A helical minibinder against Arabidopsis GNAT10

We start with an 86-residue minibinder that lays its helices against a largely helical face of its target, the chloroplastic GCN5-related N-acetyltransferase 10 (GNAT10) of Arabidopsis thaliana. Every structure and binding outcome here is predicted, and none is measured.

Here is the target: CASTESLTSLTQNNAAEIELKYLVSQHGWDVRRLNRDDEDEIRRVSLVQAEAFHIPLALFDDFFFMFFQAEVLSALLYKLKNSPPDRYACLVAEQTSETETLSSSSVVGVVDVTAQTESSVLRYFPGVEEYLYVSGLAVSKSQRRKKMASTLLKACDVLCYLWGFKLLALRAYEDDAAARNLYSNAGYSVVETDPLWTSTWIGRKRRVLMSKRFS

And here is the starting design: DPEARELAWEALELMSMGEFEEALEILDEAIKINPENAKAYLRKGLVLALMGRHDEAVRAFERAVEVAPTDPLAKLALEIAKEALE

A model of the two together, with the target as the first chain:
């Protein structure tokens, strides 16, 4: 019913604006949407994202890291400014607090969720016109990194339901067994492995397309 | 150039999501459209360095310096990439 979905959407949006409501709270981790009005949180998220893909160089490492973080921040700001709120979200994870206070300084994990219509995915799902793409899963050091990551992925499921999508998709490197196991345990299934020639022809690492369907 | 701007944002988004191989493809397309695009060469060099492909990063930063010889970022990036390679 359209009226039921409308009330649910309005309630979710109002709660998020007032209290930054958590989408998932489990295993000691709370996951919510990035507060787009909090400049310090946005900068901290860009740091978590940049750290996930940075391998320190021996000399002048701070330069490449600062350069990369600036590029990551620019991308995040662009997406926040130019994406409708029901077609893009940056999800952030923080450790559960007994006081339930909201603090941007505690963000230690992130993931992006973006509505897409790319034919490279849709060709495997007849009748599906768009899907949610999960990307940029990044977690800082923690003894509970696996549980934090799984909680972030569960929040992607919640957004998929709330936004009315039937399909989640992501890509993982073929040789990253830990990531593939994480996604498999979260209910994702392999759809396609990149052709072998992509790794030989241009030196690219092969990737695996994985998806999760909802009824 | 609207086409070049669209490619630049696509490459930036891919970089931020850790999709480095795809970012390189888009950056190469941007360079084909405008071979004087120093920022595209700088981003290409950065991505290659992050992937550990240091000799290729040096070559990309060299091209950035060639197209923008007064750009202090391009010069610094090249010098740092050369030291990291050695």
């Amino acid at each position: 019913c359209a009226s039921t979905e409308s009330l649910t959407s309005l309630t979710q949006n109002n709660a998020a604006e007032i209290e930054l409501k958590y989408l998932v709270s489990q295993h000691g981790w709370d996951v919510r949407r990035l507060n787009r009005d909090d400049e310090d949180e946005i900068r901290r998220v860009s740091l978590v994202q940049a750290e996930a893909f940075h391998i320190p160089l021996a000399l002048f490492d701070d330069f490449f890291f600062m350069f990369f973080q600036a590029e990551v921040l620019s991308a995040l700001l662009y997406k926040l400014k130019n994406s409708p709120p029901d077609r893009y979200a940056c999800l952030v994870a923080e450790q559960t607090s007994e006081t339930e206070t909201l603090s941007s300084s505690s963000v230690v994990g992130v993931v992006d969720v973006t509505a897409q219509t790319e034919s490279s995915v849709l060709r495997y799902f007849p009748g599906v016109e768009e899907y949610l793409y999960v990307s940029g899963l990044a977690v800082s050091k923690s003894q509970r990194r696996k549980k934090m990551a799984s909680t972030l992925l569960k929040a992607c499921d919640v957004l998929c339901y709330l936004w009315g999508f039937k399909l989640l998709a992501l890509r993982a490197y073929e040789d990253d067994a830990a990531a593939r196991n994480l996604y498999s345990n979260a209910g994702y299934s392999v759809v396609e492995t990149d052709p072998l020639w992509t790794s030989t022809w241009i030196g690219r690492k092969r990737r695996v397309l994985m998806s999760k369907r909802f009824s | 150039d609207p086409e070049a701007r669209e490619l630049a944002w696509e490459a930036l988004e891919l970089m931020s999501m850790g999709e480095f191989e795809e970012a390189l493809e888009i950056l190469d397309e941007a360079i084909k459209i405008n071979p004087e695009n120093a920022k595209a060469y700088l981003r290409k060099g950065l991505v290659l360095a992050l992937m550990g492909r240091h000799d290729e990063a040096v070559r990309a930063f060299e091209r950035a310096v060639e197209v923008a010889p007064t750009d202090p970022l391009a010069k610094l990036a090249l010098e740092i990439a050369k030291e990291a390679l050695e």

On the binder's first helix, W9, L12, E13, M15 and S16 follow the target helix from E71 to K79. Binder residues F20, L46, L50 and F61, together with the fifth helix, cover a patch of target phenylalanines: F60, F63, F64, F67 and F68. Salt bridges link the binder's E19, E22 and E25 to the target's R204 and R207, and binder R43 to target E71. This design is our initial running best.

The binder is first changed by M17E/L46I, and what follows for predicted binding is a large impairment. On the first helix, M17 only grazes target F53 and S135, while the glutamate hydrogen-bonds to S135 but sits near the negative charge of target D112. On the third helix, isoleucine meets the same target phenylalanines as L46. Charge repulsion or the altered side-chain branching could be responsible, and this variant cannot separate them.

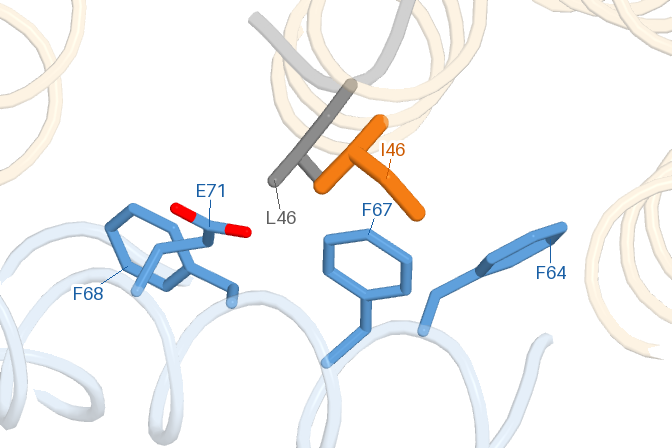
L46I beside target F64, F67 and F68, with the old side chain gray, the new one orange and target residues blue. Dashes in these pictures mark polar contacts in a single prediction; the text goes by what most predictions agree on, which may be fewer bonds.

The predicted affinity of S16K/M17E, set against the running best, comes out slightly ahead. Binder S16 touches target V72, whereas the longer lysine also reaches Q49 and A75 and forms a salt bridge with D112. Binder E17 again bonds to target S135, and the lysine may offset its charge. We carry both swaps forward.

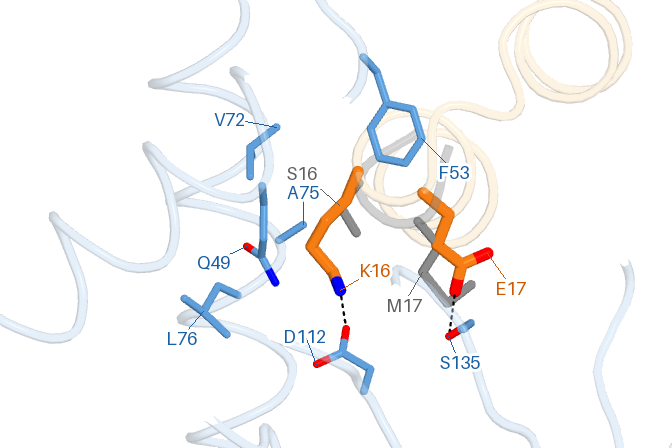
S16K/M17E among target Q49, V72, A75, D112 and S135.

After K16Q, computed binding is reduced. Glutamine keeps target V72 but gives up Q49, A75 and the bridge to D112, and binder E17 loses its hydrogen bond. This suggests that a positive charge is useful in this setting, and K16 stays.

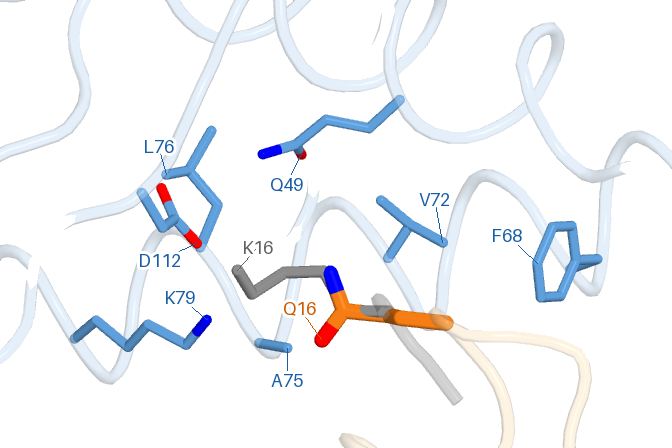
K16Q with target Q49, V72, A75 and D112.

The K16S/L46M variant is set against the running best, and its predicted binding is far inferior. It replaces both the lysine paired with target D112 and the leucine lying against target F64, F67 and F68. The complex cannot be placed reliably, so we have no new contacts to explain the drop.

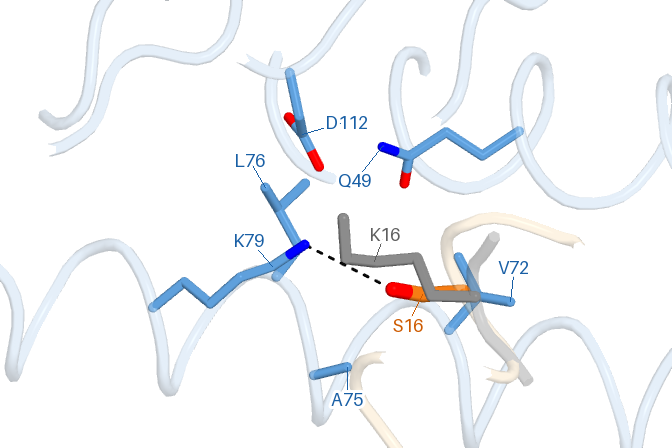
K16S with target Q49, V72 and D112.

Now the binder is changed by K16S/E17R/I26K, and the prediction is enhanced binding. Serine at 16 retreats to target V72, while arginine at 17 lies against target S135 and G136. Position 26, on the binder's second helix, makes no lasting contact before or after. Removing an acid near target D112 may make the lysine at 16 dispensable, but no single swap can take the credit. This becomes the running best.

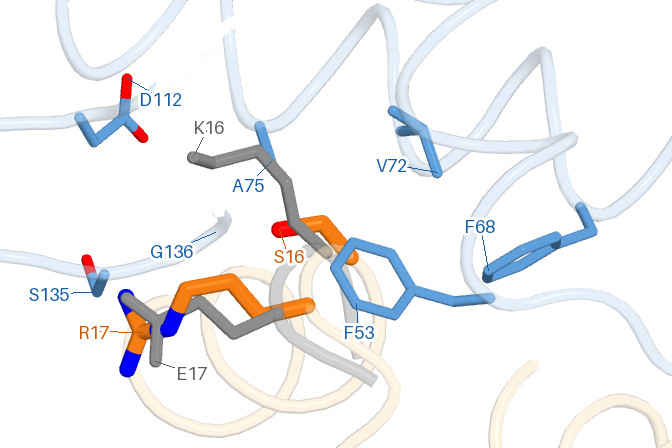
K16S/E17R near target V72, D112, S135 and G136.

With K26I alone, modelled affinity comes out slightly behind. Neither side chain holds on to the target, although binder L42 loses its contact with target F67. Any benefit of the lysine is presumably indirect, and we keep it.

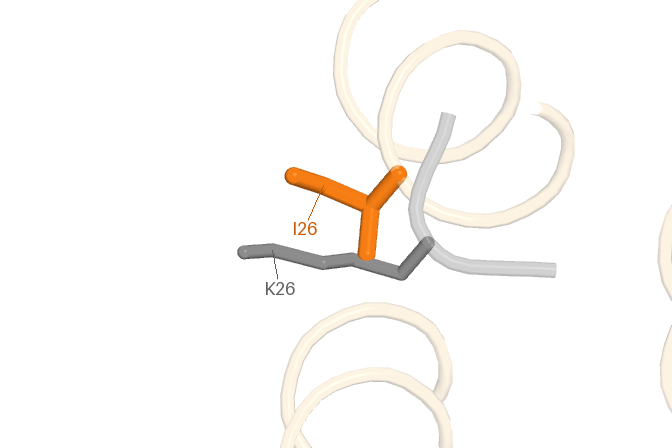
K26I, with no target residue close enough to draw.

Predicted binding after R17Q/K26I is probably reduced. Glutamine trades the arginine's packing against target S135 and G136 for a hydrogen bond to S135, and binder L42 again leaves target F67. Since K26I costs a little by itself, we cannot pin this on the glutamine.

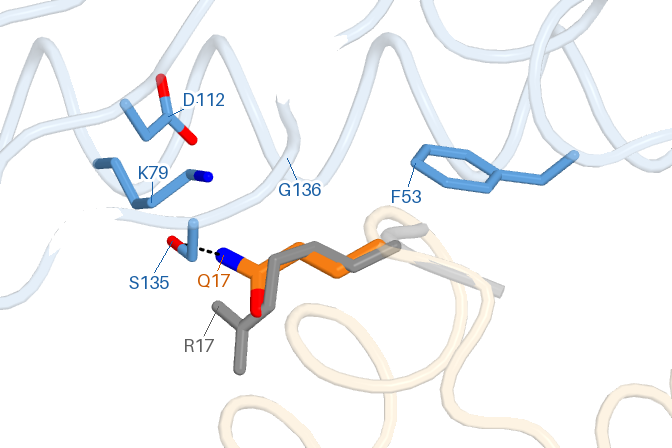
R17Q beside target D112, S135 and G136.

Set against the running best, R17E/K26I/L50M proves slightly inferior in computed binding. Binder E17 gains a salt bridge to target K79 and a hydrogen bond to S135, but lies near D112. On the third helix, M50 keeps target F68 and loses the leucine's contact with F64. Position 26 stays clear of the target, and the overall loss resembles that of K26I alone.

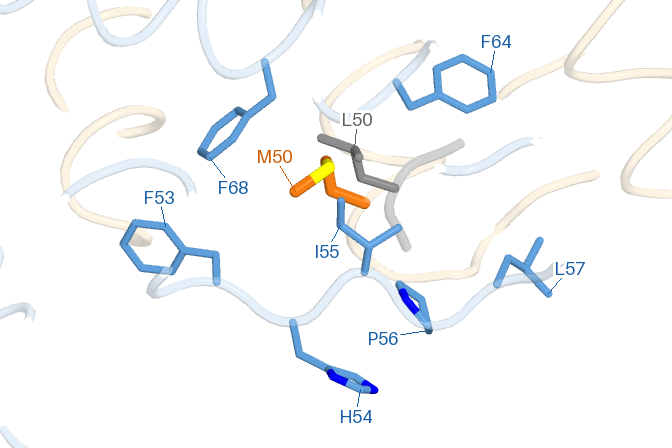
L50M with target H54, F64 and F68.

The binder is changed by R17E/E22L/K26I, with no net effect expected on binding. Binder E17 again finds target S135 close to D112, and I26 makes no stable contact. Leucine at 22 gives up the salt bridge to target R204 and hardly reaches either arginine. Meanwhile binder E19 bonds to target Y173 and binder E21 meets R204, which may compensate. The running best stands.

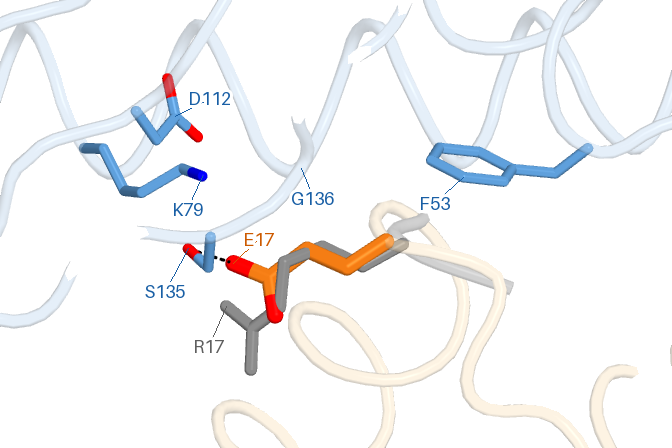
R17E near target D112, S135 and G136.

The predicted affinity of E21W comes out ahead of the running best. The glutamate, on the second helix, has no consistent partner, but tryptophan settles against target Y173 and the loop residues W201, G203 and R204. Nearby, binder L24 gains target W201, and binder E22 bonds to Y173. The broad ring plausibly helps by covering aromatic and loop surface that was underused. We carry it forward.

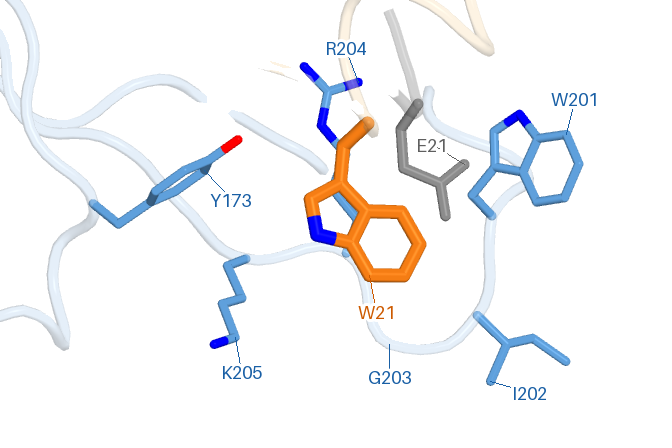
E21W with target Y173, W201, G203 and R204.

After E6A/R17E/M51K, modelled binding is essentially unchanged. Binder position 6 stays off the interface, and position 51 goes from brushing target L57 to brushing I55. Binder E17 keeps the arginine's packing partners and adds bonds to target K79 and S135, perhaps cancelled by repulsion from D112. We do not adopt this variant.

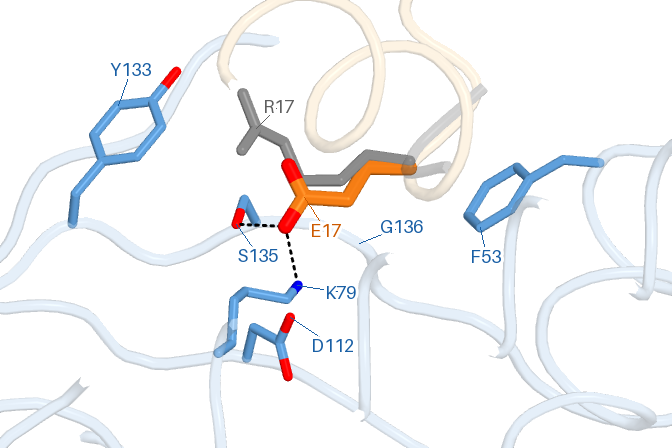
R17E among target K79, D112, S135 and G136.

The R17E/K26I variant is set against the running best, and its predicted binding is indistinguishable. Binder E17 meets the same mix of attraction and repulsion, and position 26 remains away from the target. The small cost we saw for K26I does not show in this combination.

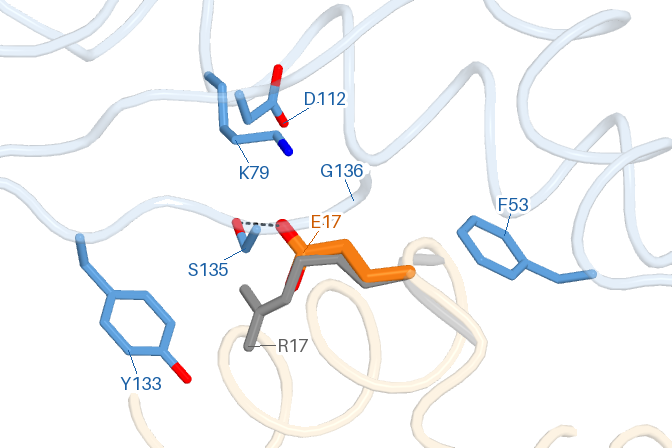
R17E with target K79, D112 and S135.

The binder is changed by L12M, and what follows is a predicted impairment. Leucine on the first helix rests against target E71 and A75, whereas methionine meets S74 and A75. Binder W9 also loses target A75 and K79, although binder E13 gains a bridge to K79. The compact, branched leucine may seat this helix better, and it stays.

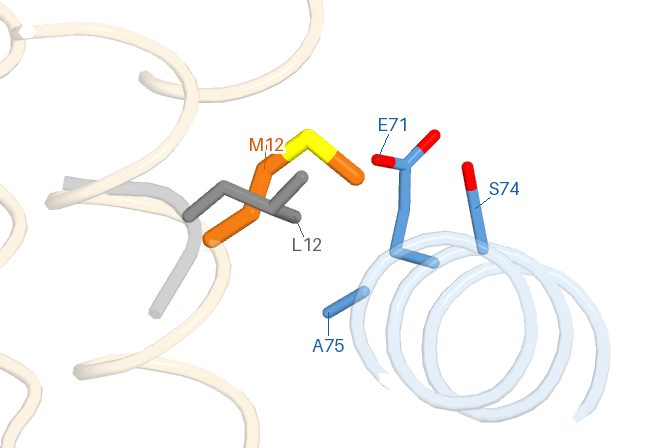
L12M beside target E71, S74 and A75.

For R17E by itself, computed affinity comes out even. Both side chains lie against target S135 and G136, and the glutamate adds its bonds to K79 and S135 while approaching D112. Elsewhere, binder E25 and D28 lose contacts with the target loop. So this position tolerates a charge reversal here, and extra polar bonds need not mean a gain. R17 remains.

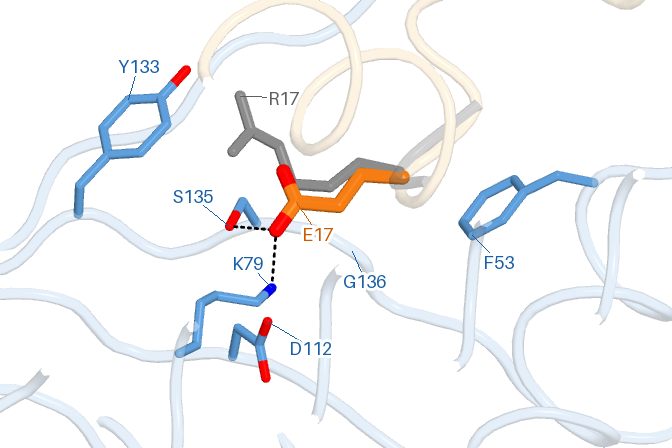
R17E alongside target K79, D112, S135 and G136.

Expected binding after R17E/D28E is about unchanged. Binder E17 behaves as before. On the second helix, D28 already touches and hydrogen-bonds to target W201, and the longer glutamate adds a bond to T200 without evident benefit. We keep the running best.

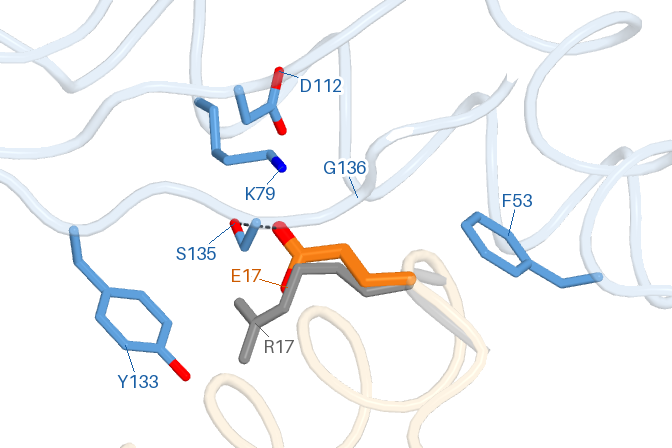
R17E near target K79, D112, Y133 and S135.

Set against the running best, L50M/M51K is found superior in predicted binding. Methionine at 50 keeps the leucine's contact with target F68 and extends to H54. Position 51 shifts its glancing contact from target L57 to I55, and binder F20 now meets I55 too. A closer fit to this loop is a plausible reason, but each swap has appeared in a variant that brought no gain, and neither is tested alone. We keep both.

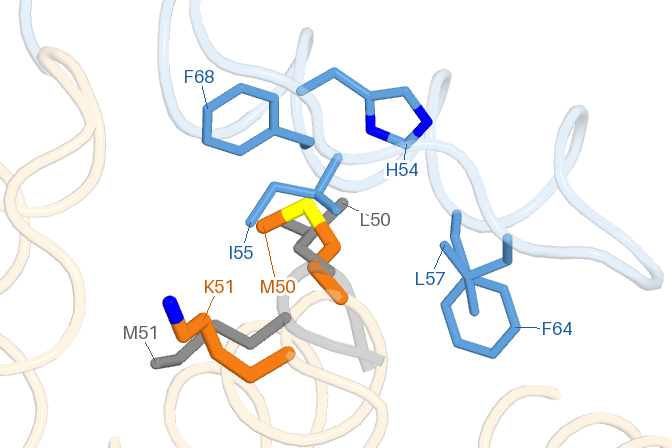
L50M/M51K with target H54, I55, L57 and F68.

That gives us the overall best, which differs from the start by M17R/E21W/I26K/L50M/M51K. It is predicted to bind far better than the starting design, with a confidently modelled interface.

Here is its sequence: DPEARELAWEALELMSRGEFWEALEKLDEAIKINPENAKAYLRKGLVLAMKGRHDEAVRAFERAVEVAPTDPLAKLALEIAKEALE

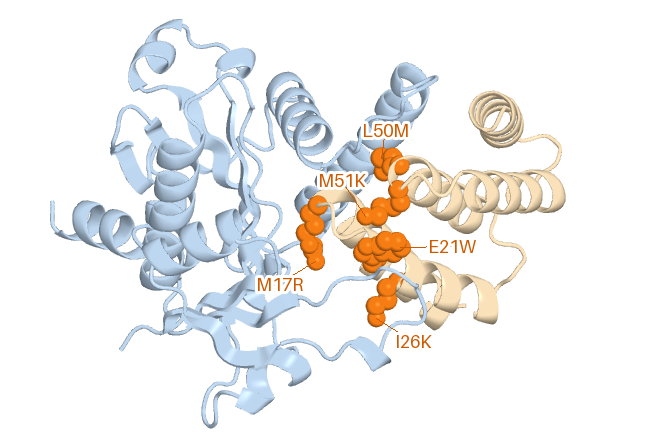
The whole final complex, with the target pale blue, the binder pale orange and side chains that differ from the start as orange spheres.

So what does this target want? The predictions favor hydrophobic cover for its phenylalanine patch, supplied by binder F20, L42, L46, M50, F61 and the fifth helix. They favor tryptophan at binder position 21, against the target's W201 loop, which is the clearest gain from a single swap. They also favor leucine at 12, methionine at 50 together with lysine at 51, and, weakly, lysine at 26. Binder acids face target R204 and R207, though E22 can be replaced in one combination, and binder R43 pairs with target E71.

Near target D112, binder position 17 accepts arginine or glutamate once W21 is present, while position 16 prefers lysine to glutamine beside E17 and can be serine beside R17. The predictions argue against methionine at 12 and urge caution with binder L46: both variants that replace it fare far worse, although each carries a second swap.